The target was a bacterial STAS/SEC14 domain-containing protein: MLEILPETEGKLLVAKASNKLTTKDYEDIFIPKLNKLIEQHGKIRILMFLDKSFSGWELGAAWDDAKFGIEHRKDFEKIAVVGGPKWVDWCTKIGGYFMSIEVNTAEASGFQKALDWIKA

The starting binder was a nanobody (VHH) of 125 residues: QVQLVESGGGVVQPGRSLRLSCAASGSIDSINLMGWYRQAPGKQRELVASIISGNGYTNYADSVKGRFTISRDNSKNTMYLQMNSLKPEDTAVYYCYALVANKVEPFRYRLGPYWGQGTQVTVSS

A model of the two together, with the target as the first chain:
């Protein structure tokens, strides 16, 4: 399940991932929101909070859809990830192949550090 | 801090094979993904093949499916691209690439891409 969080503002998208992320979460929620922010701001930043329940992407979905991240890699300015035992699966889906990503595995202290870094 | 070194490029006739190697060295805590990109003269760099650590998922460009095979030797931080049935349109500079995760503080990691210098593959006749 993907949830857009109220900390989202300007070019910064803040989201939470829980359980398994589906193709529908990607295509119907995440991608449309990214495209809208890219249209409005040009370059965007993403802070992803991975809940303890996060178990990765639906079988077979994560890799074939990475084309969006690759094609739009110039539209991402900064990416940060907080928490989650499966942060690698999420990072590969968003196209982290072409940019540096900050990962904080300690939820409480990691959220503030990621927020400070992503806004800098 | 991380170096990627390609080898195995060269000049071959159509229908022949080459095997590219990419060795990663330096300050590496983990490698999350490795892959090959290529760039022909006057064209943009394009994905050829990639392999994800852990689950072993591979991805191939449509133009090389069935002819190229990517593999990885985890014990040596080395990746290979077996290129069979080479065609003149496979002529390009081939770049090794890796997504490396390094620990920067307790509970904090930085993922960053690293690229090799490229190795020329020329298929001519």
């Amino acid at each position: 399940m993907l949830e857009i969080l109220p900390e989202t503002e300007g070019k910064l998208l803040v989201a939470k991932a829980s359980n398994k992320l589906t193709t529908k979460d990607y295509e119907d929620i995440f991608i449309p929101k990214l495209n809208k922010l890219i249209e409005q701001h040009g370059k965007i930043r993403i802070l992803m909070f991975l809940d303890k329940s996060f178990s990765g992407w639906e079988l077979g979905a994560a890799w074939d859809d990475a084309k969006f991240g690759i094609e739009h890699r110039k539209d991402f300015e900064k990416i940060a990830v907080v928490g989650g035992p499966k942060w690698v699966d999420w990072c590969t889906k968003i196209g982290g192949y072409f940019m540096s990503i900050e990962v904080n595995t300690a939820e409480a202290s990691g959220f503030q550090k990621a927020l400070d870094w992503i806004k800098a | 801090q991380v170096q990627l070194v390609e080898s195995g490029g060269g000049v071959v006739q159509p229908g022949r094979s080459l095997r590219l190697s990419c060795a990663a060295s330096g300050s590496i805590d983990s490698i999350n993904l490795m892959g090959w990109y290529r760039q022909a003269p006057g064209k943009q760099r394009e994905l050829v093949a990639s392999i994800i650590s852990g689950n072993g998922y591979t991805n191939y460009a449509d133009s090389v499916k069935g002819r190229f095979t990517i593999s990885r030797d985890n014990s040596k931080n080395t990746m290979y691209l077996q290129m069979n049935s080479l065609k003149p349109e496979d002529t390009a500079v081939y770049y090794c690439y890796a997504l490396v995760a390094n620990k920067v503080e307790p509970f904090r990691y930085r993922l960053g891409p690293y690229w090799g210098q490229g190795t020329q593959v020329t298929v001519s006749s």

The site comprised a target helix bearing Trp87, Val88, Cys91 and Thr92, a loop from Gly95 to Ser100, and a strand from Ile101 to Asn104. In the starting design, the binder's CDR3 paired with that strand through backbone hydrogen bonds and lay against the loop, while CDR1 reached the helix. Numbering is sequential along each chain and follows no antibody scheme. All structures and outcomes were computed by structure prediction, and none was measured.

## Mutant 1: positions 32, 52 and 107

Three binder mutations came together: Asn32 to Leu in CDR1, Ile52 to Val in CDR2 and Phe107 to Thr in CDR3. Asn32 had touched target Val88, Ile52 had no steady partner, and Phe107 had hydrogen-bonded through its backbone to target Thr105 and rested on Ala106. The prediction: a better binder, which became the incumbent.

Leu32 spread across target Trp87, Val88 and Thr92, a plausible hydrophobic gain. Thr107 kept the old contacts, and Val52 still had none. Binder Tyr109 gained target Trp87, while binder Glu105 lost its salt bridge to target Lys113. No single mutation could be credited.

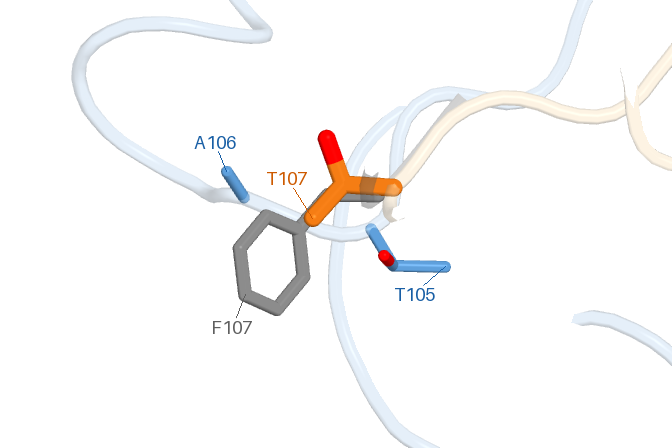
Phe107 to Thr beside target Thr105 and Ala106, with the old side chain gray, the new one orange and target residues blue. These views use one predicted model apiece and draw its polar contacts as dashes; the description keeps to bonds found in a majority of the models.

## Mutant 2: positions 32, 99 and 113

Binder Leu32 to Tyr was combined with Leu99 to Tyr and Pro113 to Asn in CDR3. Leu32 had lain on the target helix, Leu99 on target Thr92 and Gly96, and Pro113 along target Gly96 to Met99. Predicted affinity was far lower than the incumbent's.

The binder could not be placed reliably. Crowding by the tyrosines and loss of the rigid proline were both possible causes.

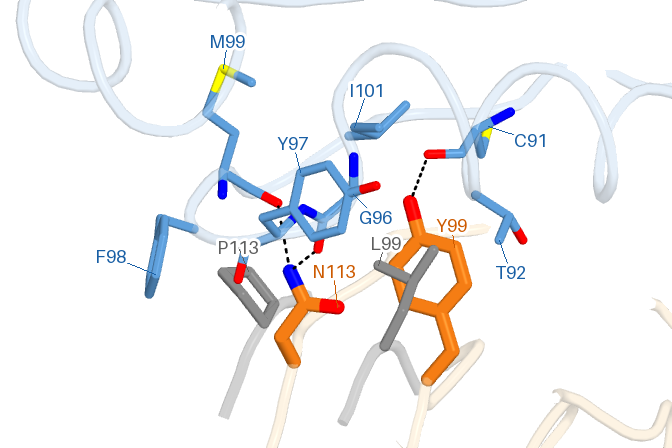
Leu99 to Tyr and Pro113 to Asn near target Thr92 and Gly96 to Met99.

## Mutant 3: positions 97, 107 and 113

This mutant changed binder Tyr97 to Phe, Thr107 to Ala and Pro113 to Asp. Tyr97, in CDR3, had touched the target's own Tyr97 and hydrogen-bonded to the backbone there and at Gly96. Thr107 had met target Thr105 and Ala106, and Pro113 the target loop. Modelled binding seemed far weaker than the incumbent's.

No dependable complex emerged. Removing the tyrosine hydroxyl or putting a charge against hydrophobic loop residues may have been costly.

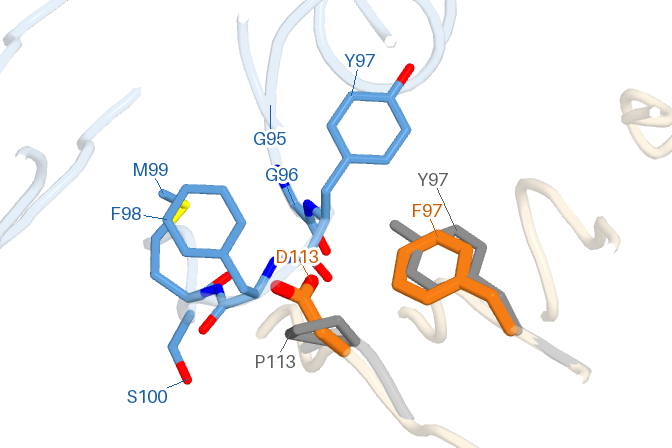
Pro113 to Asp and Tyr97 to Phe, laid onto the incumbent's pose beside target Gly95 to Ser100.

## Mutant 4: position 111

Binder Leu111 to Val shortened a CDR3 side chain that had touched target Trp87, Cys91, Ile101 and Val103. Predicted binding improved, and the mutation was carried forward.

Val111 kept target Trp87, Cys91 and the backbone bond to Ile101, and binder Ala101 now reached Trp87. Although valine touched less, its compact, β-branched shape may have suited strand pairing close to the helix.

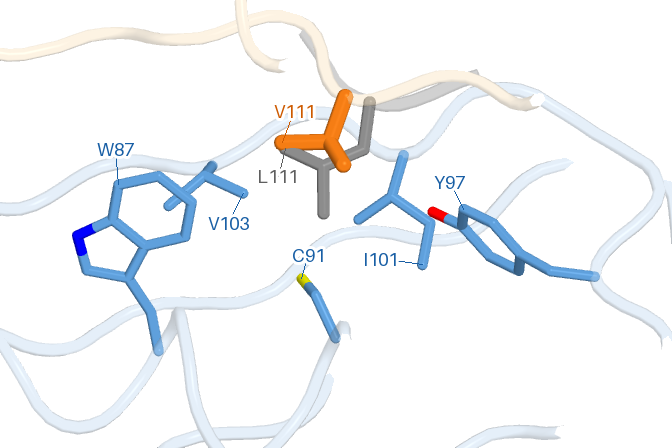
Leu111 to Val among target Trp87, Cys91, Ile101 and Val103.

## Mutant 5: position 32

Binder Leu32, now resting on target Val88 alone, was changed to Phe. Against the incumbent, the computed outcome was strongly negative for binding.

Phe32 touched target Val88 and Cys91, but binder Ala101 lost target Trp87. The larger ring may have disturbed the neighboring fit against the helix.

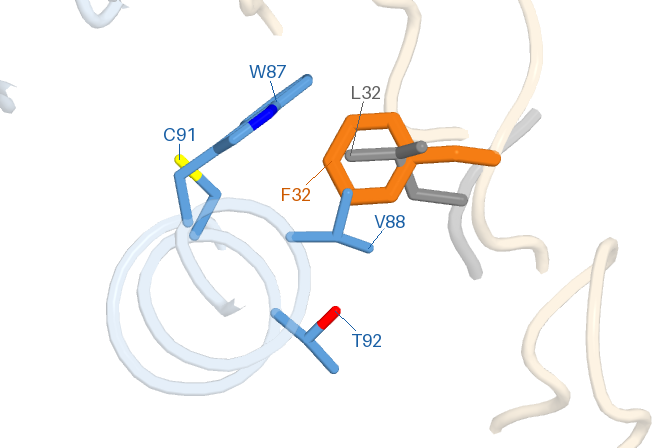
Leu32 to Phe beside target Trp87, Val88, Cys91 and Thr92.

## Mutant 6: position 113

Binder Pro113 to Leu replaced a ring seated against target Tyr97, Phe98 and Met99. The prediction: a worse binder than the incumbent.

Leu113 instead touched target Gly96 and formed a backbone bond with Met99, while binder Val111 lost target Cys91. The new bond apparently did not make up for proline's packing and rigidity.

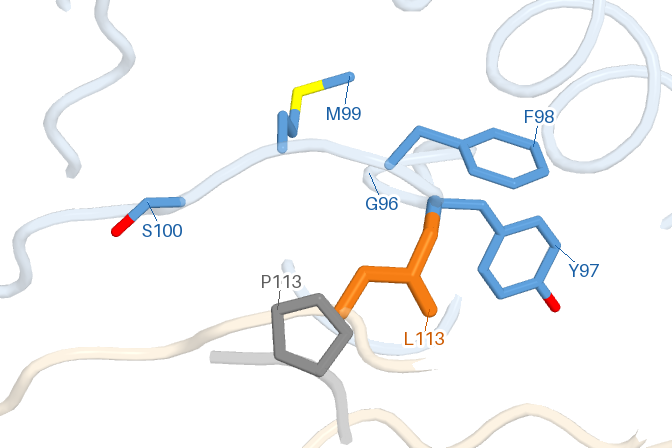
Pro113 to Leu against target Gly96 to Ser100.

## Mutant 7: position 108

Binder Arg108 to Asn altered a CDR3 residue that had formed a salt bridge with target Glu102 and touched Asn104. Predicted affinity was similar, and the incumbent stayed.

Asn108 hydrogen-bonded to target Glu102, suggesting that a neutral polar partner was sufficient here.

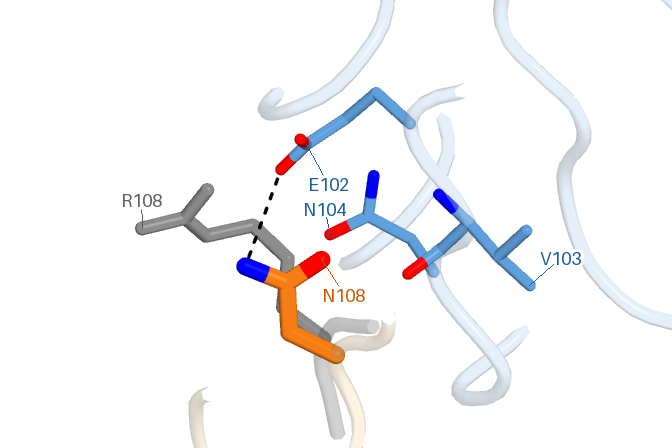
Arg108 to Asn beside target Glu102, Val103 and Asn104.

## Mutant 8: positions 33, 97 and 99

The binder mutations were Leu33 to Ser in CDR1, Tyr97 to Ala and Leu99 to His. Leu33 had touched target Thr92, Tyr97 had held its target namesake by packing and a hydrogen bond, and Leu99 had met target Cys91 and Thr92. Modelled binding appeared far weaker than the incumbent's.

The binder's placement was uncertain. Losing hydrophobic surface against both helix and loop was a likely cause, though the mutations could not be separated.

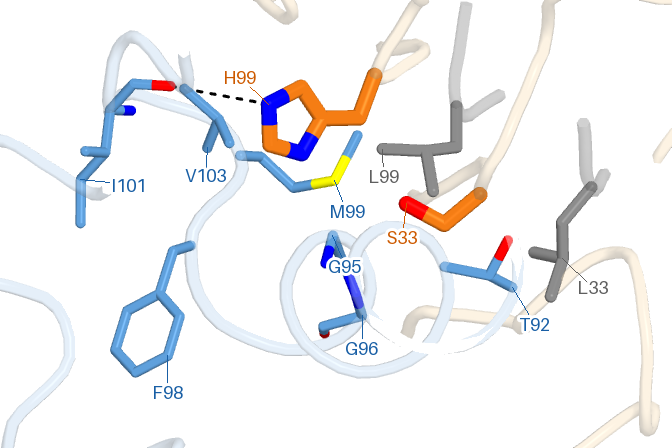
Leu99 to His and Leu33 to Ser near target Thr92, Gly95 and Gly96.

## Mutant 9: position 110

Binder Arg110, in CDR3, had lain against target Ser100 and formed a salt bridge with Glu102. When it was changed to Ile, predicted binding worsened sharply relative to the incumbent.

No trustworthy pose was found. Isoleucine cannot pair with a carboxylate, so the missing salt bridge was a reasonable explanation.

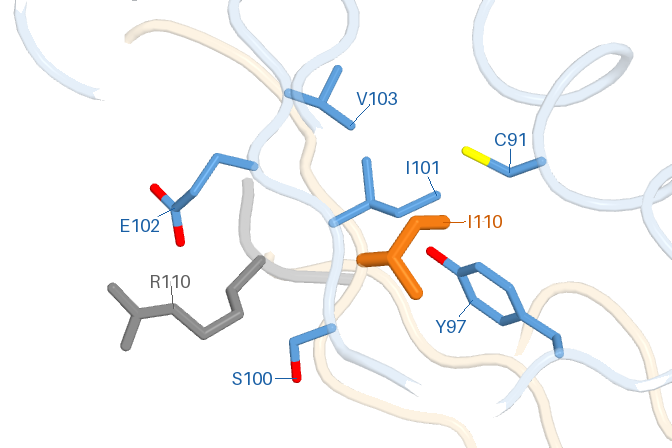
Arg110 to Ile, laid onto the incumbent's pose near target Ser100, Ile101 and Glu102.

## Mutant 10: positions 33, 108 and 109

Binder Leu33 to Thr accompanied Arg108 to Asp and Tyr109 to Ala. Leu33 had touched target Thr92, and Arg108 target Glu102 and Asn104. Tyr109 had rested on target Trp87 and Thr105, with a backbone bond to Val103. The computed effect on binding was strongly negative against the incumbent.

The complex was too uncertain to read. Asp108 may have repelled target Glu102, and Ala109 could not have supplied the aromatic packing.

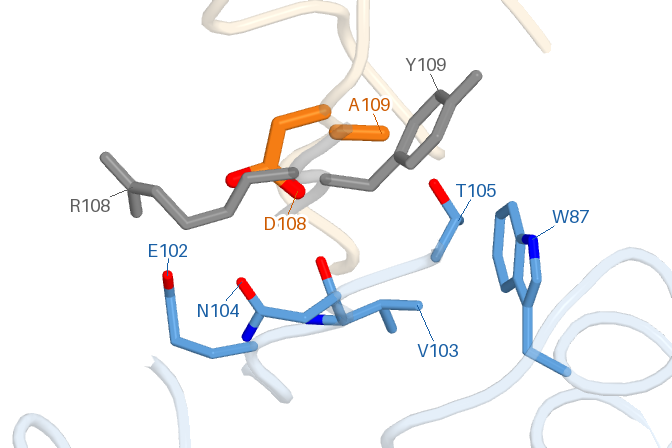
Tyr109 to Ala and Arg108 to Asp, laid onto the incumbent's pose near target Trp87 and Glu102 to Thr105.

## Mutant 11: position 33

Binder Leu33, which had leaned on target Thr92, was changed to Lys. The prediction: a better binder, and the new incumbent.

Lys33 kept that contact and added a hydrogen bond to the Thr92 backbone. Its long chain and amine probably suited the helix end, where carbonyls tend to be exposed. Binder framework residues Tyr37 and Trp115 also gained contact with target Tyr97, and binder Tyr97 bonded to the backbone of target Gly96.

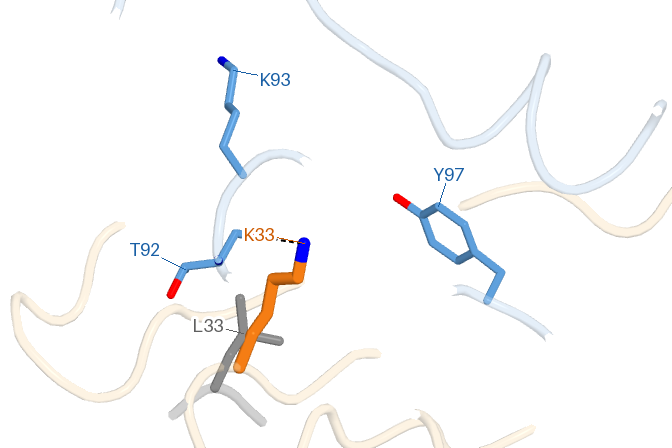
Leu33 to Lys beside target Thr92, Lys93 and Tyr97.

## Mutant 12: position 113

Binder Pro113 to Asn, this time alone, replaced the residue lying along target Gly96 to Met99. Predicted affinity was lower than the incumbent's.

Asn113 touched target Gly96 and hydrogen-bonded to the backbone of Gly95 and Phe98. However, binder Tyr37 lost target Ile70 and Tyr97, and binder Tyr97 lost its bond to target Gly96. Hydrogen bonds again seemed a poor substitute for proline's fit.

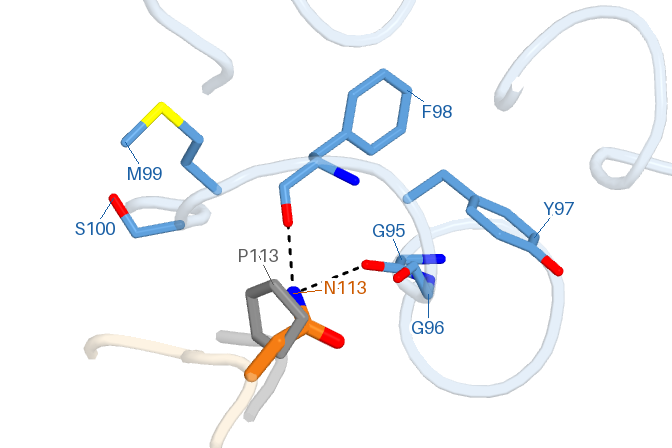
Pro113 to Asn against target Gly95 to Ser100.

## Mutant 13: position 107

Binder Thr107 to Met changed a residue that had bonded through its backbone to target Thr105 and touched Ala106. Modelled binding seemed level with the incumbent, which was retained.

Met107 made the same contacts, as phenylalanine had, suggesting that this position worked mainly through its backbone.

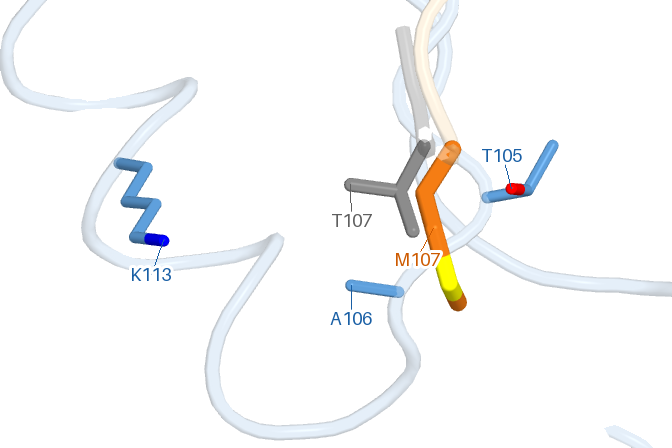
Thr107 to Met near target Thr105, Ala106 and Lys113.

## Mutant 14: positions 33, 107 and 111

Three binder positions returned to their starting residues: Lys33 to Leu, Thr107 to Phe and Val111 to Leu. Lys33 had engaged target Thr92, Thr107 target Thr105 and Ala106, and Val111 target Cys91 and Ile101. Predicted binding fell far below the incumbent's.

Leu33 lost the hydrogen bond to target Thr92, Phe107 kept the same contacts, and Leu111 added packing against target Trp87, Ile101 and Val103. The drop was consistent with undoing the two individually favorable mutations at 33 and 111.

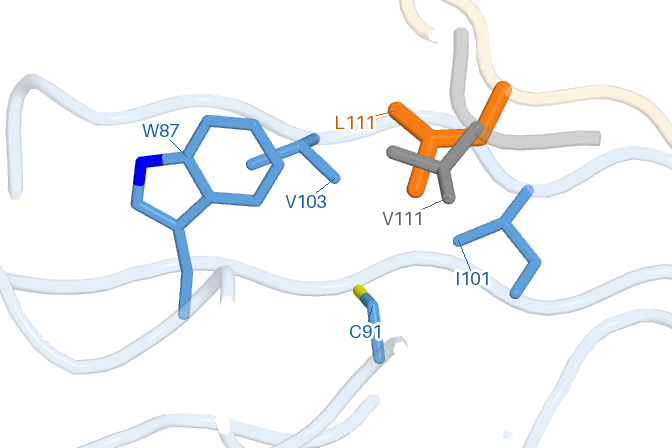
Val111 to Leu among target Trp87, Cys91, Ile101 and Val103.

## Mutant 15: position 111

Binder Val111, which had touched target Cys91 and paired with the Ile101 backbone, was changed to Trp. Compared with the incumbent, the computed result was strongly negative for binding.

Trp111 kept those contacts and added target Trp87, Thr92 and Gly96. Yet binder Arg110 lost target Ser100, and binder Trp115 lost its packing against target Tyr97. The bulky indole may have displaced its neighbors, in keeping with valine's advantage over leucine.

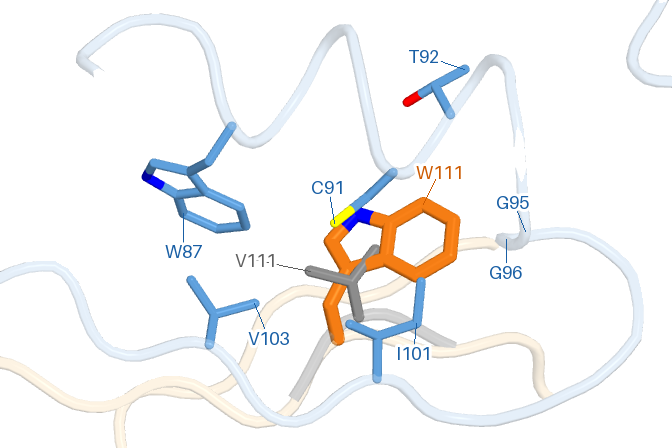
Val111 to Trp among target Trp87, Cys91, Thr92, Gly96 and Ile101.

## Mutant 16: position 32

Binder Leu32 to Lys changed the residue resting on target Val88. The prediction: a worse binder than the incumbent.

Lys32 still touched target Val88. Contacts shifted elsewhere, with binder Leu47 gaining target Ala66 and binder Val111 losing target Cys91. The contacts gave no clear explanation, although a charge may have suited this hydrophobic patch poorly.

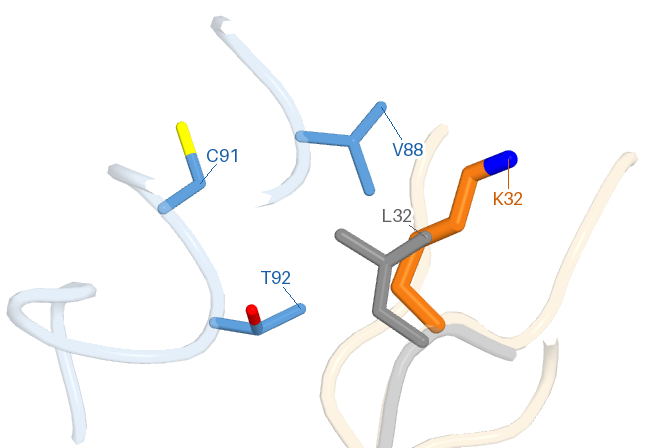
Leu32 to Lys beside target Val88, Cys91 and Thr92.

## Mutant 17: position 110

Binder Arg110 to Val replaced the side chain that had touched target Ser100 and paired with Glu102. Predicted affinity was far lower than the incumbent's.

As with isoleucine, the binder found no convincing position, which again suggested a need for arginine's charge or reach.

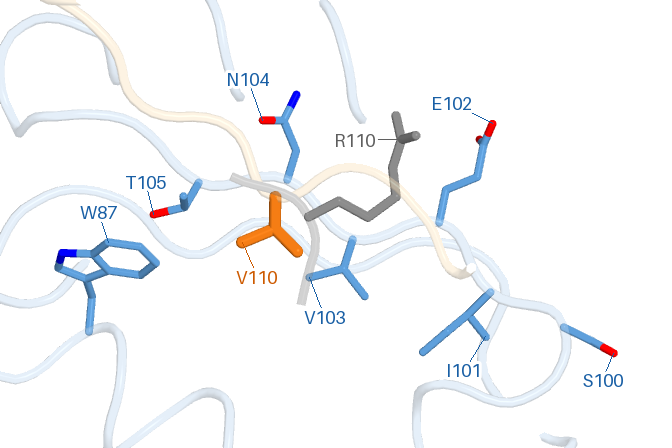
Arg110 to Val, laid onto the incumbent's pose near target Trp87 and Ser100 to Thr105.

## The resulting design

Mutant 11 was the best overall, carrying Asn32 to Leu, Leu33 to Lys, Ile52 to Val, Phe107 to Thr and Leu111 to Val. It was predicted to bind far better than the start, with moderate confidence in the modelled interface.

Its sequence was: QVQLVESGGGVVQPGRSLRLSCAASGSIDSILKMGWYRQAPGKQRELVASIVSGNGYTNYADSVKGRFTISRDNSKNTMYLQMNSLKPEDTAVYYCYALVANKVEPTRYRVGPYWGQGTQVTVSS

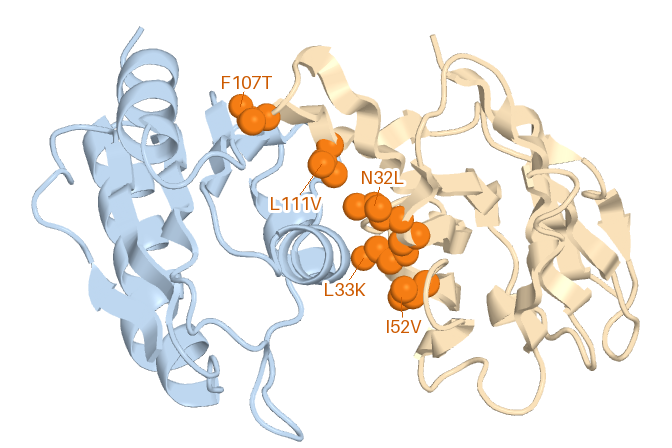
The whole final complex, with the target pale blue, the binder pale orange and side chains that differ from the start as orange spheres.

## What the target wants

The predictions favored a CDR3 paired along the target strand, with the backbones of binder residues 107, 109 and 111 bonded to target Thr105, Val103 and Ile101. Binder position 111 did best with compact valine, 110 with arginine facing target Glu102, and 113 with proline against the target loop. Position 107 tolerated Met, and 108 tolerated Asn.

Against the helix, they favored a medium-sized aliphatic residue at binder position 32 and a lysine at 33 that reached the backbone of target Thr92. Binder Tyr37, Tyr97 and Trp115 gathered around target Tyr97, and binder Tyr109 rested on target Trp87, although none of these was mutated alone.

They disfavored aromatic bulk or a lysine at binder position 32, larger residues at 111, branched hydrophobic residues at 110 and replacement of Pro113. Side chains that touched more of the target often fared worse, so the predictions appeared to reward a fit that left neighboring contacts intact.